# Substitutions in an antibody Fv against UPF0125 protein HMPREF1487_06685

The target is UPF0125 protein HMPREF1487_06685, from Gammaproteobacteria: MAERITIEVALALHDEQALIAQEVPVGTTVREALELSGMAERFPKVPIDTLAVGLFGKVIPDADTRVLEAGDRIELYRPLIADPKEARKRRAELAKARKEGGAD

The starting Fv is: VH: QVQLVQSGAEVKKPGASVKVSCKASGYTDTSDMMHWVRQAPGQGLEWMGYIAPGNGATKYAQNFQDRVTMTRDTSISTAYMELSRLRSDDTAVYYCARLPTFFISSNDRDYWGQGTTVTVSS VL: DIVMSQSPSSLSASVGDRVTITCKSSQSLYDPPIGYNFLAWYQQKPGKSPKLLIYWASNRASGVPDRFSGSGSGTDFTLTISSLQPEDFATYYCQQYLRHITFGQGTKLEIK

The two are predicted to dock like this:
């Protein structure tokens, strides 16, 4: 019997949020767990495969190969903003949030 | 409106097991986790773990890992928590709860069962 | 596990007083890409189930009076009751929900 681990997948968009817990086999990658989670079916208008992906607040570039550990939470973040005005606004909002979050 | 109704009080001897039930009513979304939290007399809240009712996935706090089992019966909207090899320091009120994970809306809230008193005495 | 420490463990205050309760976590509760602190406050009256007061460190839950406010970030958080009322006699718990769930040990508030 393959050993299984519990992981979580979180969608944290402006107006759409979900948290799904699931058991996956040991050796499952971040991308595989996203596919198994049913998040894309639950939110069919969200382009899940284009969102930034992270683990516990750290964006990762290697979701297709990163192997999960028990208790990991996969996080799906807002798309990057390409418009310079919106990018400047977003950086100001993030800087404000870090300041309100305390010790930077 | 969501209500969580738990099974009645239990008196157990050391070494026995207890199984507490938590029936949800008014629920429209079964994908949310059901948490279990206990509180010994005069003590604080202690998280025991959760079960996701939709797929049965569980996560247990480390100090309960080898003694707790959480299950559910989706046909009657009921979650269960079983604690084995009971000791006198397991005497507590046991709550089921829907706790915050990602609250965005001010209309989201926590829901708690009424609590189930479990007394373990020789 | 993330350890949550509350201070003080108990206090007495009079109706109308401003009360502060602090909570410290062993790890930062801030998630930069999401932009929130995963910290909640609960109130529990004797013989009752707990009730959520504050989530995301500073957001009041539905139905919570505006005399309750939360502040802080990272590892240091504060619950403030700006003008204490007789119904505020309770024990208060902080709770992290960044990784698993851990509660602080509680702060018992007695009203003189």
């Amino acid at each position: 019997m393959a050993e299984r681990i519990t992981i979580e997948v979180a969608l944290a968009l402006h107006d759409e949020q979900a948290l799904i817990a699931q058991e996956v086999p040991v050796g499952t990658t971040v991308r595989e767990a996203l596919e198994l989670s049913g998040m894309a079916e639950r939110f069919p208008k969200v382009p899940i495969d284009t969102l930034a992906v992270g683990l516990f607040g750290k964006v990762i570039p290697d979701a297709d190969t990163r192997v999960l550990e028990a208790g990991d939470r996969i996080e799906l973040y807002r798309p990057l903003i390409a418009d310079p005005k919106e990018a400047r606004k977003r950086r100001a909002e993030l800087a404000k949030a870090r300041k309100e979050g305390g010790a930077d | 409106q969501v209500q969580l109704v738990q099974s009645g009080a239990e008196v157990k001897k050391p070494g026995a097991s207890v199984k507490v039930s938590c029936k949800a009513s008014g629920y429209t979304d079964t994908s949310d986790m059901m948490h279990w939290v206990r509180q010994a007399p005069g003590q604080g809240l202690e998280w025991m773990g959760y079960i996701a009712p939709g797929n049965g996935a569980t996560k247990y706090a480390q100090n309960f890992q080898d003694r707790v089992t959480m299950t559910r019966d989706t046909s009657i909207s009921t979650a269960y928590m079983e604690l084995s090899r009971l000791r006198s320091d397991d005497t507590a009120v046991y709550y089921c709860a829907r706790l915050p994970t990602f609250f965005i809306s001010s209309n989201d809230r926590d829901y708690w069962g009424q609590g189930t008193t479990v007394t373990v005495s020789s | 596990d993330i350890v949550m420490s509350q201070s003080p463990s108990s206090l007495s205050a009079s109706v109308g007083d401003r009360v502060t309760i602090t909570c410290k976590s062993s790890q930062s509760l801030y998630d930069p890409p999401i932009g929130y602190n995963f910290l909640a406050w609960y109130q529990q009256k004797p013989g009752k189930s707990p009730k959520l007061l504050i989530y995301w460190a500073s957001n009041r839950a539905s139905g919570v009076p505006d005399r309750f406010s939360g502040s802080g970030s990272g590892t240091d958080f504060t619950l403030t009751i700006s003008s204490l009322q007789p119904e505020d006699f309770a024990t208060y718990y902080c709770q992290q929900y960044l990784r698993h769930i851990t509660f602080g040990q509680g702060t018992k508030l007695e009203i003189k």

The site is mostly strand, with a hydrophobic patch (A10, A12, L19, A21), charged residues (E8, R73, E75) and a loop carrying F56 and G57. CDR-H2 lies along A21, CDR-H3 covers A10 and L19, and the light chain meets the loop, R73 and Y77.

Binder residues carry H: or L: for the heavy or light chain, target residues have no prefix, and numbering is sequential along each chain. All structures and binding effects are computed rather than measured. Each variant is built on and compared with the reference, the best design so far.

## 1. L:I34->K

With L:I34->K, the binder likely ranks below the reference. The CDR-L1 isoleucine rests against A12 and Y77, a surface that probably suits a branched hydrocarbon better than a charge. The lysine variant cannot be placed reliably, so that reading is tentative.

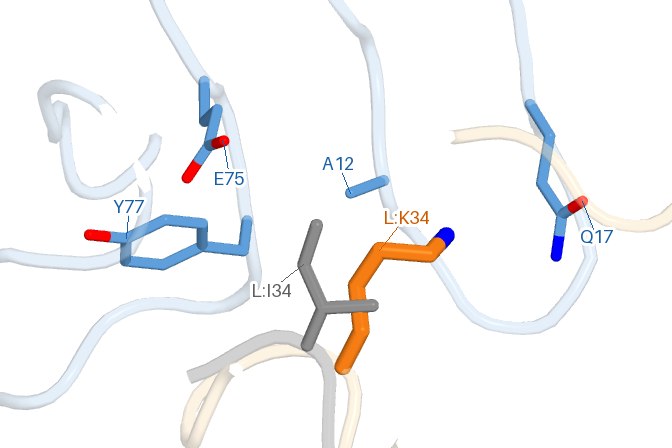
L:I34->K near A12 and Y77, with the old side chain gray, the new one orange and target residues blue. The close-ups each come from a single predicted structure, whose polar contacts are dashed; a bond that most other predictions lack is treated as absent in the text.

## 2. H:I104->T

Carrying H:I104->T, the binder is essentially unchanged in predicted binding. This CDR-H3 isoleucine has no consistent partner, and threonine only grazes Q17. H:T101 loses its packing against L19, apparently at little cost, and the reference stays.

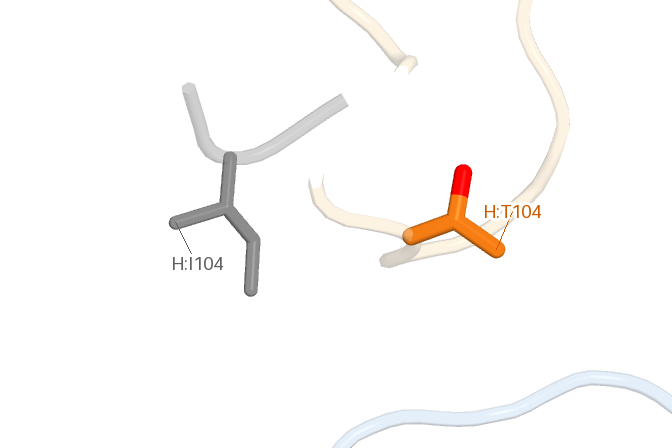
H:I104->T, with the old binder superimposed on the new pose.

## 3. L:D31->N

In this binder, L:D31->N is predicted to boost binding. The CDR-L1 aspartate hydrogen-bonds to the G57 backbone but sits close to another carboxylate, E75. Asparagine, similar in size and neutral, lies against G57 and hydrogen-bonds to E75. Turning a repulsion into a bond probably explains the gain, and this variant becomes the reference.

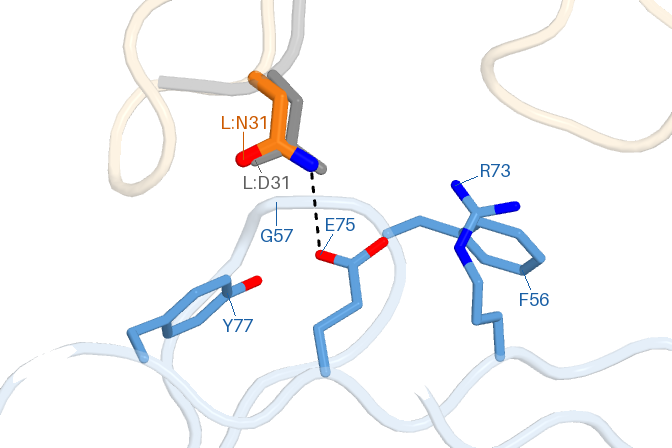
L:D31->N with G57 and E75.

## 4. H:G54->Q

When you put H:G54->Q into the binder, predicted affinity holds. Neither residue engages the target consistently from this CDR-H2 position, so the added amide seems to have nothing to do. H:F102 comes off L19 without evident penalty, and we keep glycine.

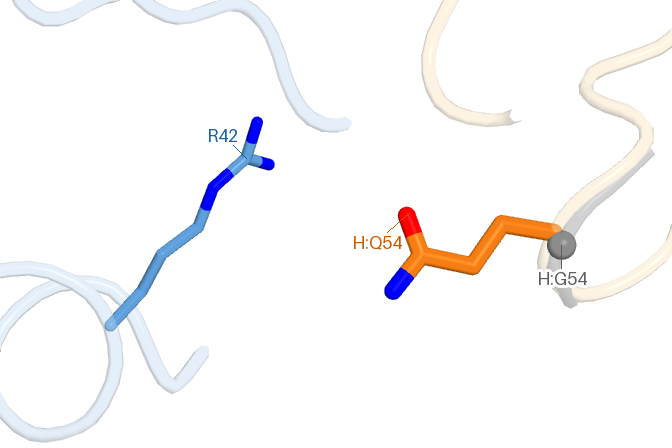
H:G54->Q with R42.

## 5. H:Y50->V, H:A57->V and L:Y97->V

With H:Y50->V, H:A57->V and L:Y97->V, the binder likely ranks far below the reference. In CDR-H2, H:Y50 hydrogen-bonds to E8 and packs against E8 and A21, and the short valine loses all of this. H:V57 adds E23 to alanine's contacts with A21 and Q22, while either residue at L:97 in CDR-L3 just brushes R73. Losing H:Y50 is the likeliest cause, although the effects are not separated.

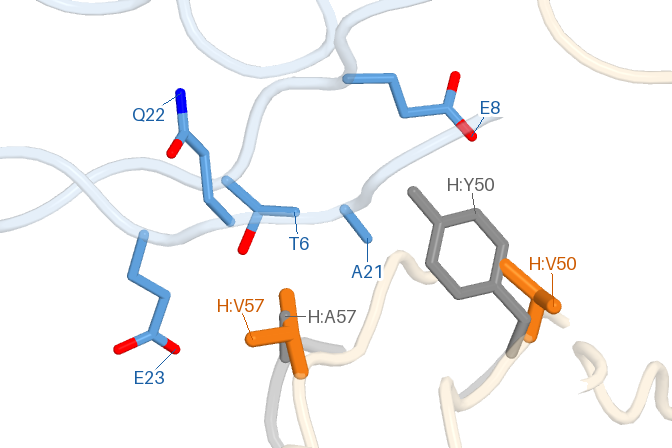
H:A57->V and H:Y50->V with E8, A21, Q22 and E23.

## 6. H:S31->K

Carrying H:S31->K, the binder is expected to bind about as well as the reference. The CDR-H1 serine skims L19 and R42, whereas lysine packs against R42 and brings two positive charges together. H:F102 also picks up A12, and H:F103 picks up L19. Packing and repulsion may cancel, and serine stays.

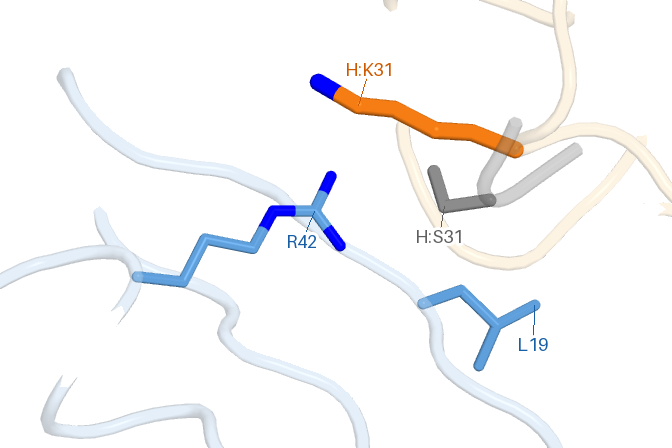
H:S31->K with L19 and R42.

## 7. H:Y50->R

In this binder, H:Y50->R reduces modelled binding. Arginine forms a salt bridge with E8 but gives up the ring's packing on E8 and A21. The pose shifts: H:A57 leaves Q22, H:F102 trades L19 for A12, and L:P33 reaches V59. Together with variant 5, this suggests that the position needs tyrosine's packing as well as a partner for E8.

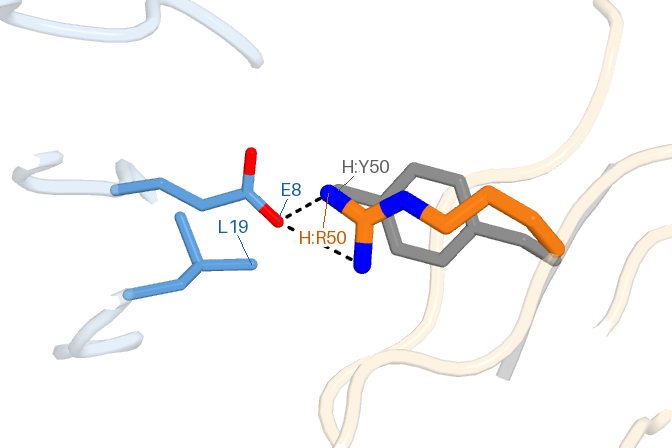
H:Y50->R with E8 and L19, the old binder superimposed on the new pose.

## 8. H:M33->F, H:I104->P and L:P33->M

When you put H:M33->F, H:I104->P and L:P33->M into the binder, predicted affinity falls. In CDR-H1, H:F33 keeps L19 but loses methionine's contacts with E8 and A21. H:P104 finds A12 and L13, and L:M33 spreads beyond G57 and Y77 to A52, G54, K58 and V59.

The Fv repositions, gaining hydrogen bonds to Q17, K58 and Y77, while H:Y50, H:N55 and H:A57 all let go of A21. The new contacts apparently fail to make up for that loss, though no single substitution can be blamed.

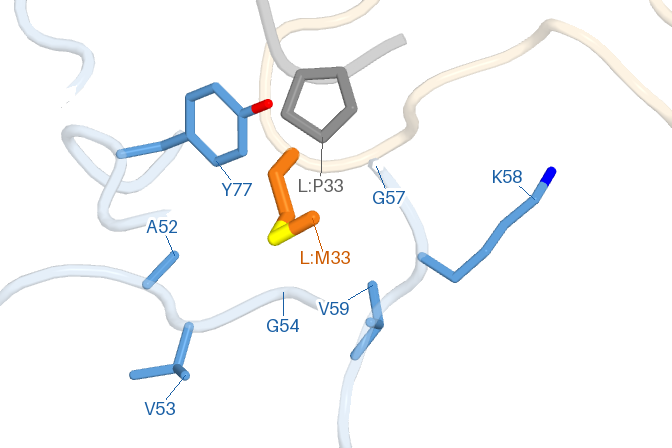
L:P33->M with A52, G54, G57, K58, V59 and Y77.

## 9. H:A57->V, H:T101->K and L:L98->Q

With H:A57->V, H:T101->K and L:L98->Q, the binder likely ranks above the reference. Valine extends alanine's packing from A21 and Q22 to T6 and E23. In CDR-H3, H:K101 loses threonine's faint contact with L19, and in CDR-L3, L:Q98 preserves leucine's backbone hydrogen bond to R73. Elsewhere, H:K59 gains a salt bridge with E8 and L:P33 meets V59.

Fuller strand packing and the salt bridge are plausible causes, but no substitution is isolated. All three carry forward in the new reference, and H:V57 now looks an unlikely culprit in variant 5.

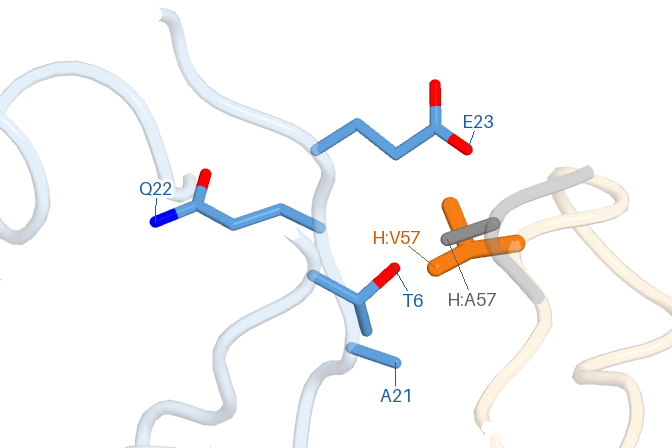
H:A57->V with T6, A21, Q22 and E23.

## 10. H:A52->L, H:N55->I and H:F102->I

Carrying H:A52->L, H:N55->I and H:F102->I, the binder is severely impaired in predicted binding. H:L52 presses on A21, which alanine only grazes, but the H:I55 side chain cannot make asparagine's hydrogen bond to the A21 backbone. H:F102 spans A10, L19, R73 and E75, of which isoleucine retains only R73.

Despite new contacts elsewhere with E8, A10 and F56, H:Y50 loses its packing and H:M33 leaves A21. The missing amide and ring are both reasonable suspects.

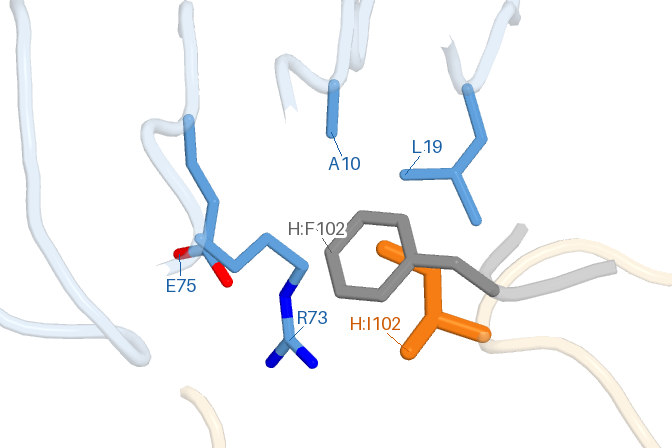
H:F102->I with A10, L19, R73 and E75.

## 11. H:A52->M, H:V57->L and H:K59->T

In this binder, H:A52->M, H:V57->L and H:K59->T together are predicted to reduce binding. Methionine adds packing on I20 and A21, but leucine loses T6, and threonine gives up the E8 salt bridge for a glancing contact with T6. The backbone hydrogen bond from H:T58 to T6 also disappears. Extra hydrophobic bulk in CDR-H2 seems a poor exchange for these polar links.

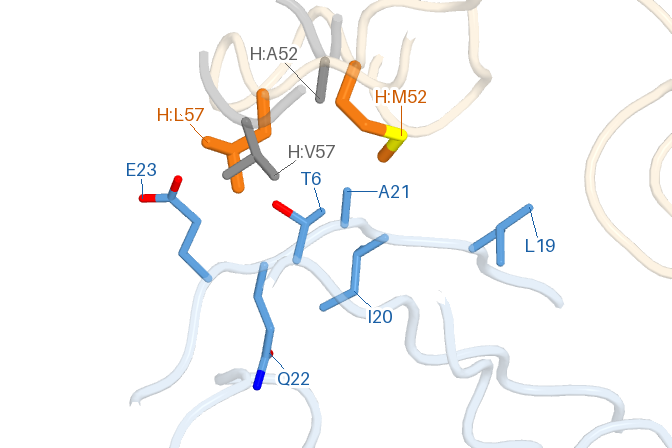
H:V57->L and H:A52->M with T6, I20, A21, Q22 and E23.

## 12. H:F103->G

When you put H:F103->G into the binder, computed affinity rises. Phenylalanine lies against L11, A12 and Q17, whereas glycine makes no lasting contact. Its neighbour H:I104, however, now settles onto A12, L13 and H14. Less bulk and more backbone freedom probably let CDR-H3 seat better, even though H:F102 loses L19 and L:P33 loses V59. This variant becomes the reference.

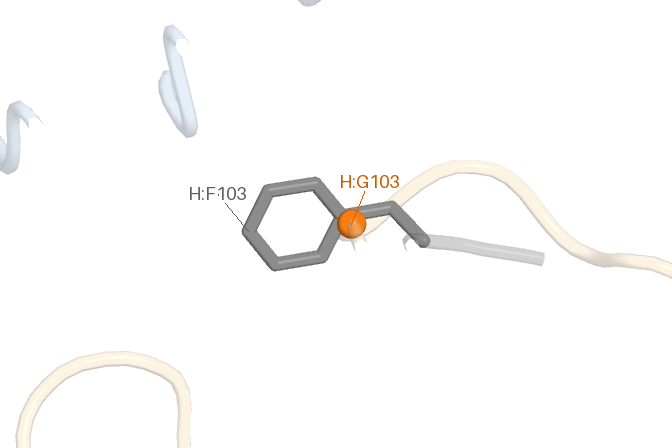
H:F103->G, with the old binder superimposed on the new pose.

## 13. H:K101->N, H:F102->L and L:G35->F

With H:K101->N, H:F102->L and L:G35->F, the binder likely ranks alongside the reference. Asparagine packs on L19, as lysine now does, and leucine keeps the ring's contacts with A10, R73 and E75 while adding A12. L:F35 reaches R91 and L94, where glycine has no partner. In the shifted pose, H:S31 engages A18 and L19, but H:I104 leaves A12, L13 and H14. The changes seem to balance, and none is kept.

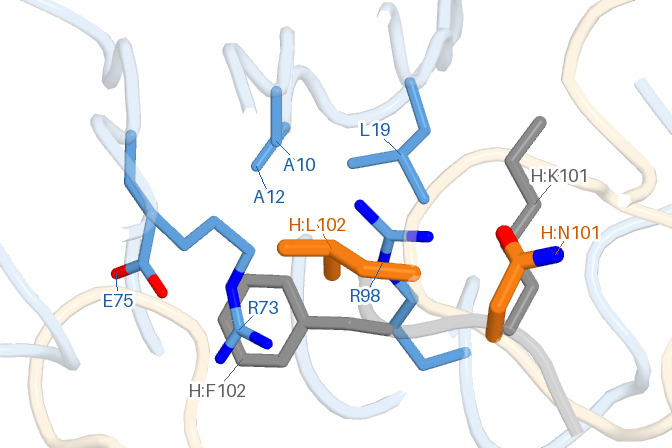
H:F102->L and H:K101->N with A10, A12, L19, R73 and E75.

## 14. H:S31->I

Carrying H:S31->I, the binder is about unchanged in modelled binding. Serine grazes L19, and isoleucine merely brushes L19 and R42. As in variant 6, the position looks peripheral, and the reference stands.

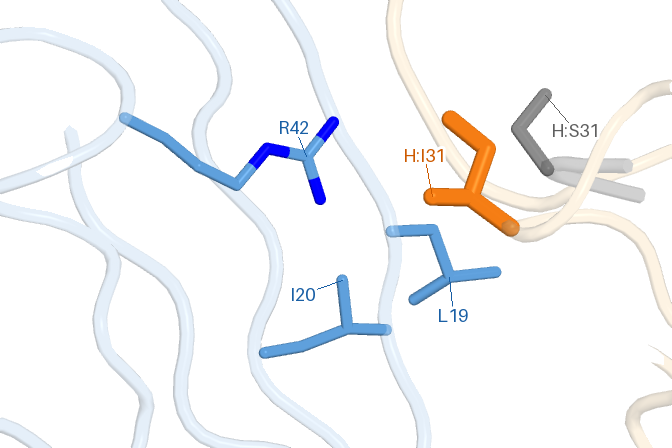
H:S31->I with L19, I20 and R42.

## 15. H:M33->F, H:R109->F and L:H100->G

In this binder, H:M33->F, H:R109->F and L:H100->G are not expected to alter binding appreciably. H:F33 adds I20 and A21 to methionine's L19 contact, neither residue at H:109 engages the target, and L:G100 forfeits histidine's packing on G71. H:I104 loses H14, while H:S105 exchanges packing on Q17 for a backbone hydrogen bond. Nothing carries forward, though H:F33 appears tolerable here and may not explain variant 8.

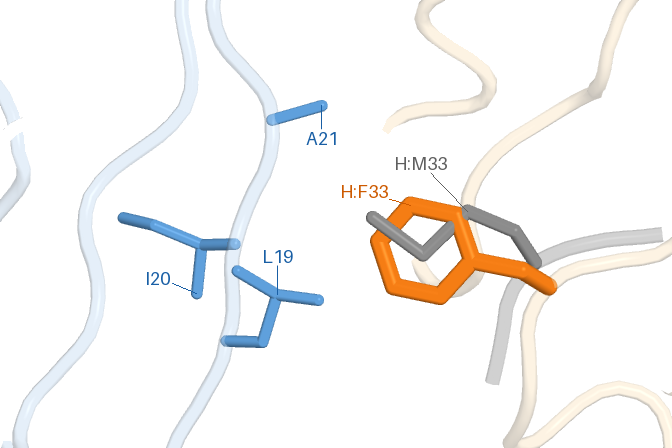
H:M33->F with L19, I20 and A21.

## The resulting design

The best design is variant 12, which carries L:D31->N, H:A57->V, H:T101->K, L:L98->Q and H:F103->G and is predicted to bind far better than the start.

Its sequence is: VH: QVQLVQSGAEVKKPGASVKVSCKASGYTDTSDMMHWVRQAPGQGLEWMGYIAPGNGVTKYAQNFQDRVTMTRDTSISTAYMELSRLRSDDTAVYYCARLPKFGISSNDRDYWGQGTTVTVSS VL: DIVMSQSPSSLSASVGDRVTITCKSSQSLYNPPIGYNFLAWYQQKPGKSPKLLIYWASNRASGVPDRFSGSGSGTDFTLTISSLQPEDFATYYCQQYQRHITFGQGTKLEIK

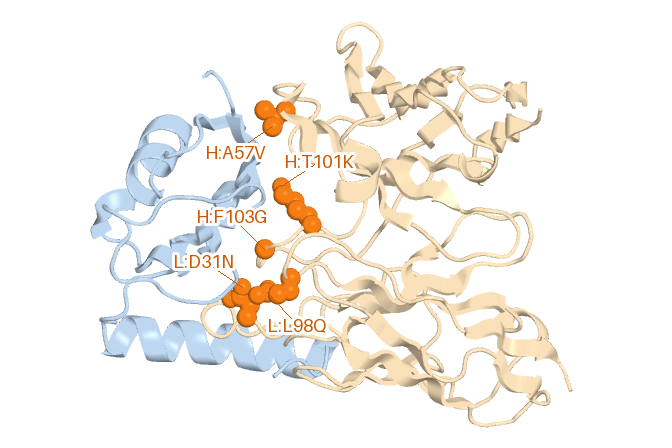
The final complex, with the target pale blue, the binder pale orange and side chains that differ from the start as orange spheres.

## What this target wants

The predictions favor a CDR-H2 held closely against the strands: tyrosine at H:50 for E8 and A21, an amide at H:55 for the A21 backbone, a compact valine at H:57, and the H:T58 backbone bonded to T6. Of these, only the tyrosine is tested alone.

In CDR-H3, they favor a hydrophobic residue at H:102 that spans A10, R73 and E75 (phenylalanine, or possibly leucine), followed by a glycine that seems to let H:I104 reach A12, L13 and H14. In CDR-L1, they favor a neutral hydrogen-bond donor at L:31 for E75 and a hydrophobic residue at L:34 for A12 and Y77.

The substitutions tried at H:31 and H:54 offer little. The predictions argue against an acid beside E75, lysine at L:34, trading the H:Y50 ring for a salt bridge, and adding contacts at the expense of CDR-H2's hold on T6, E8 and A21.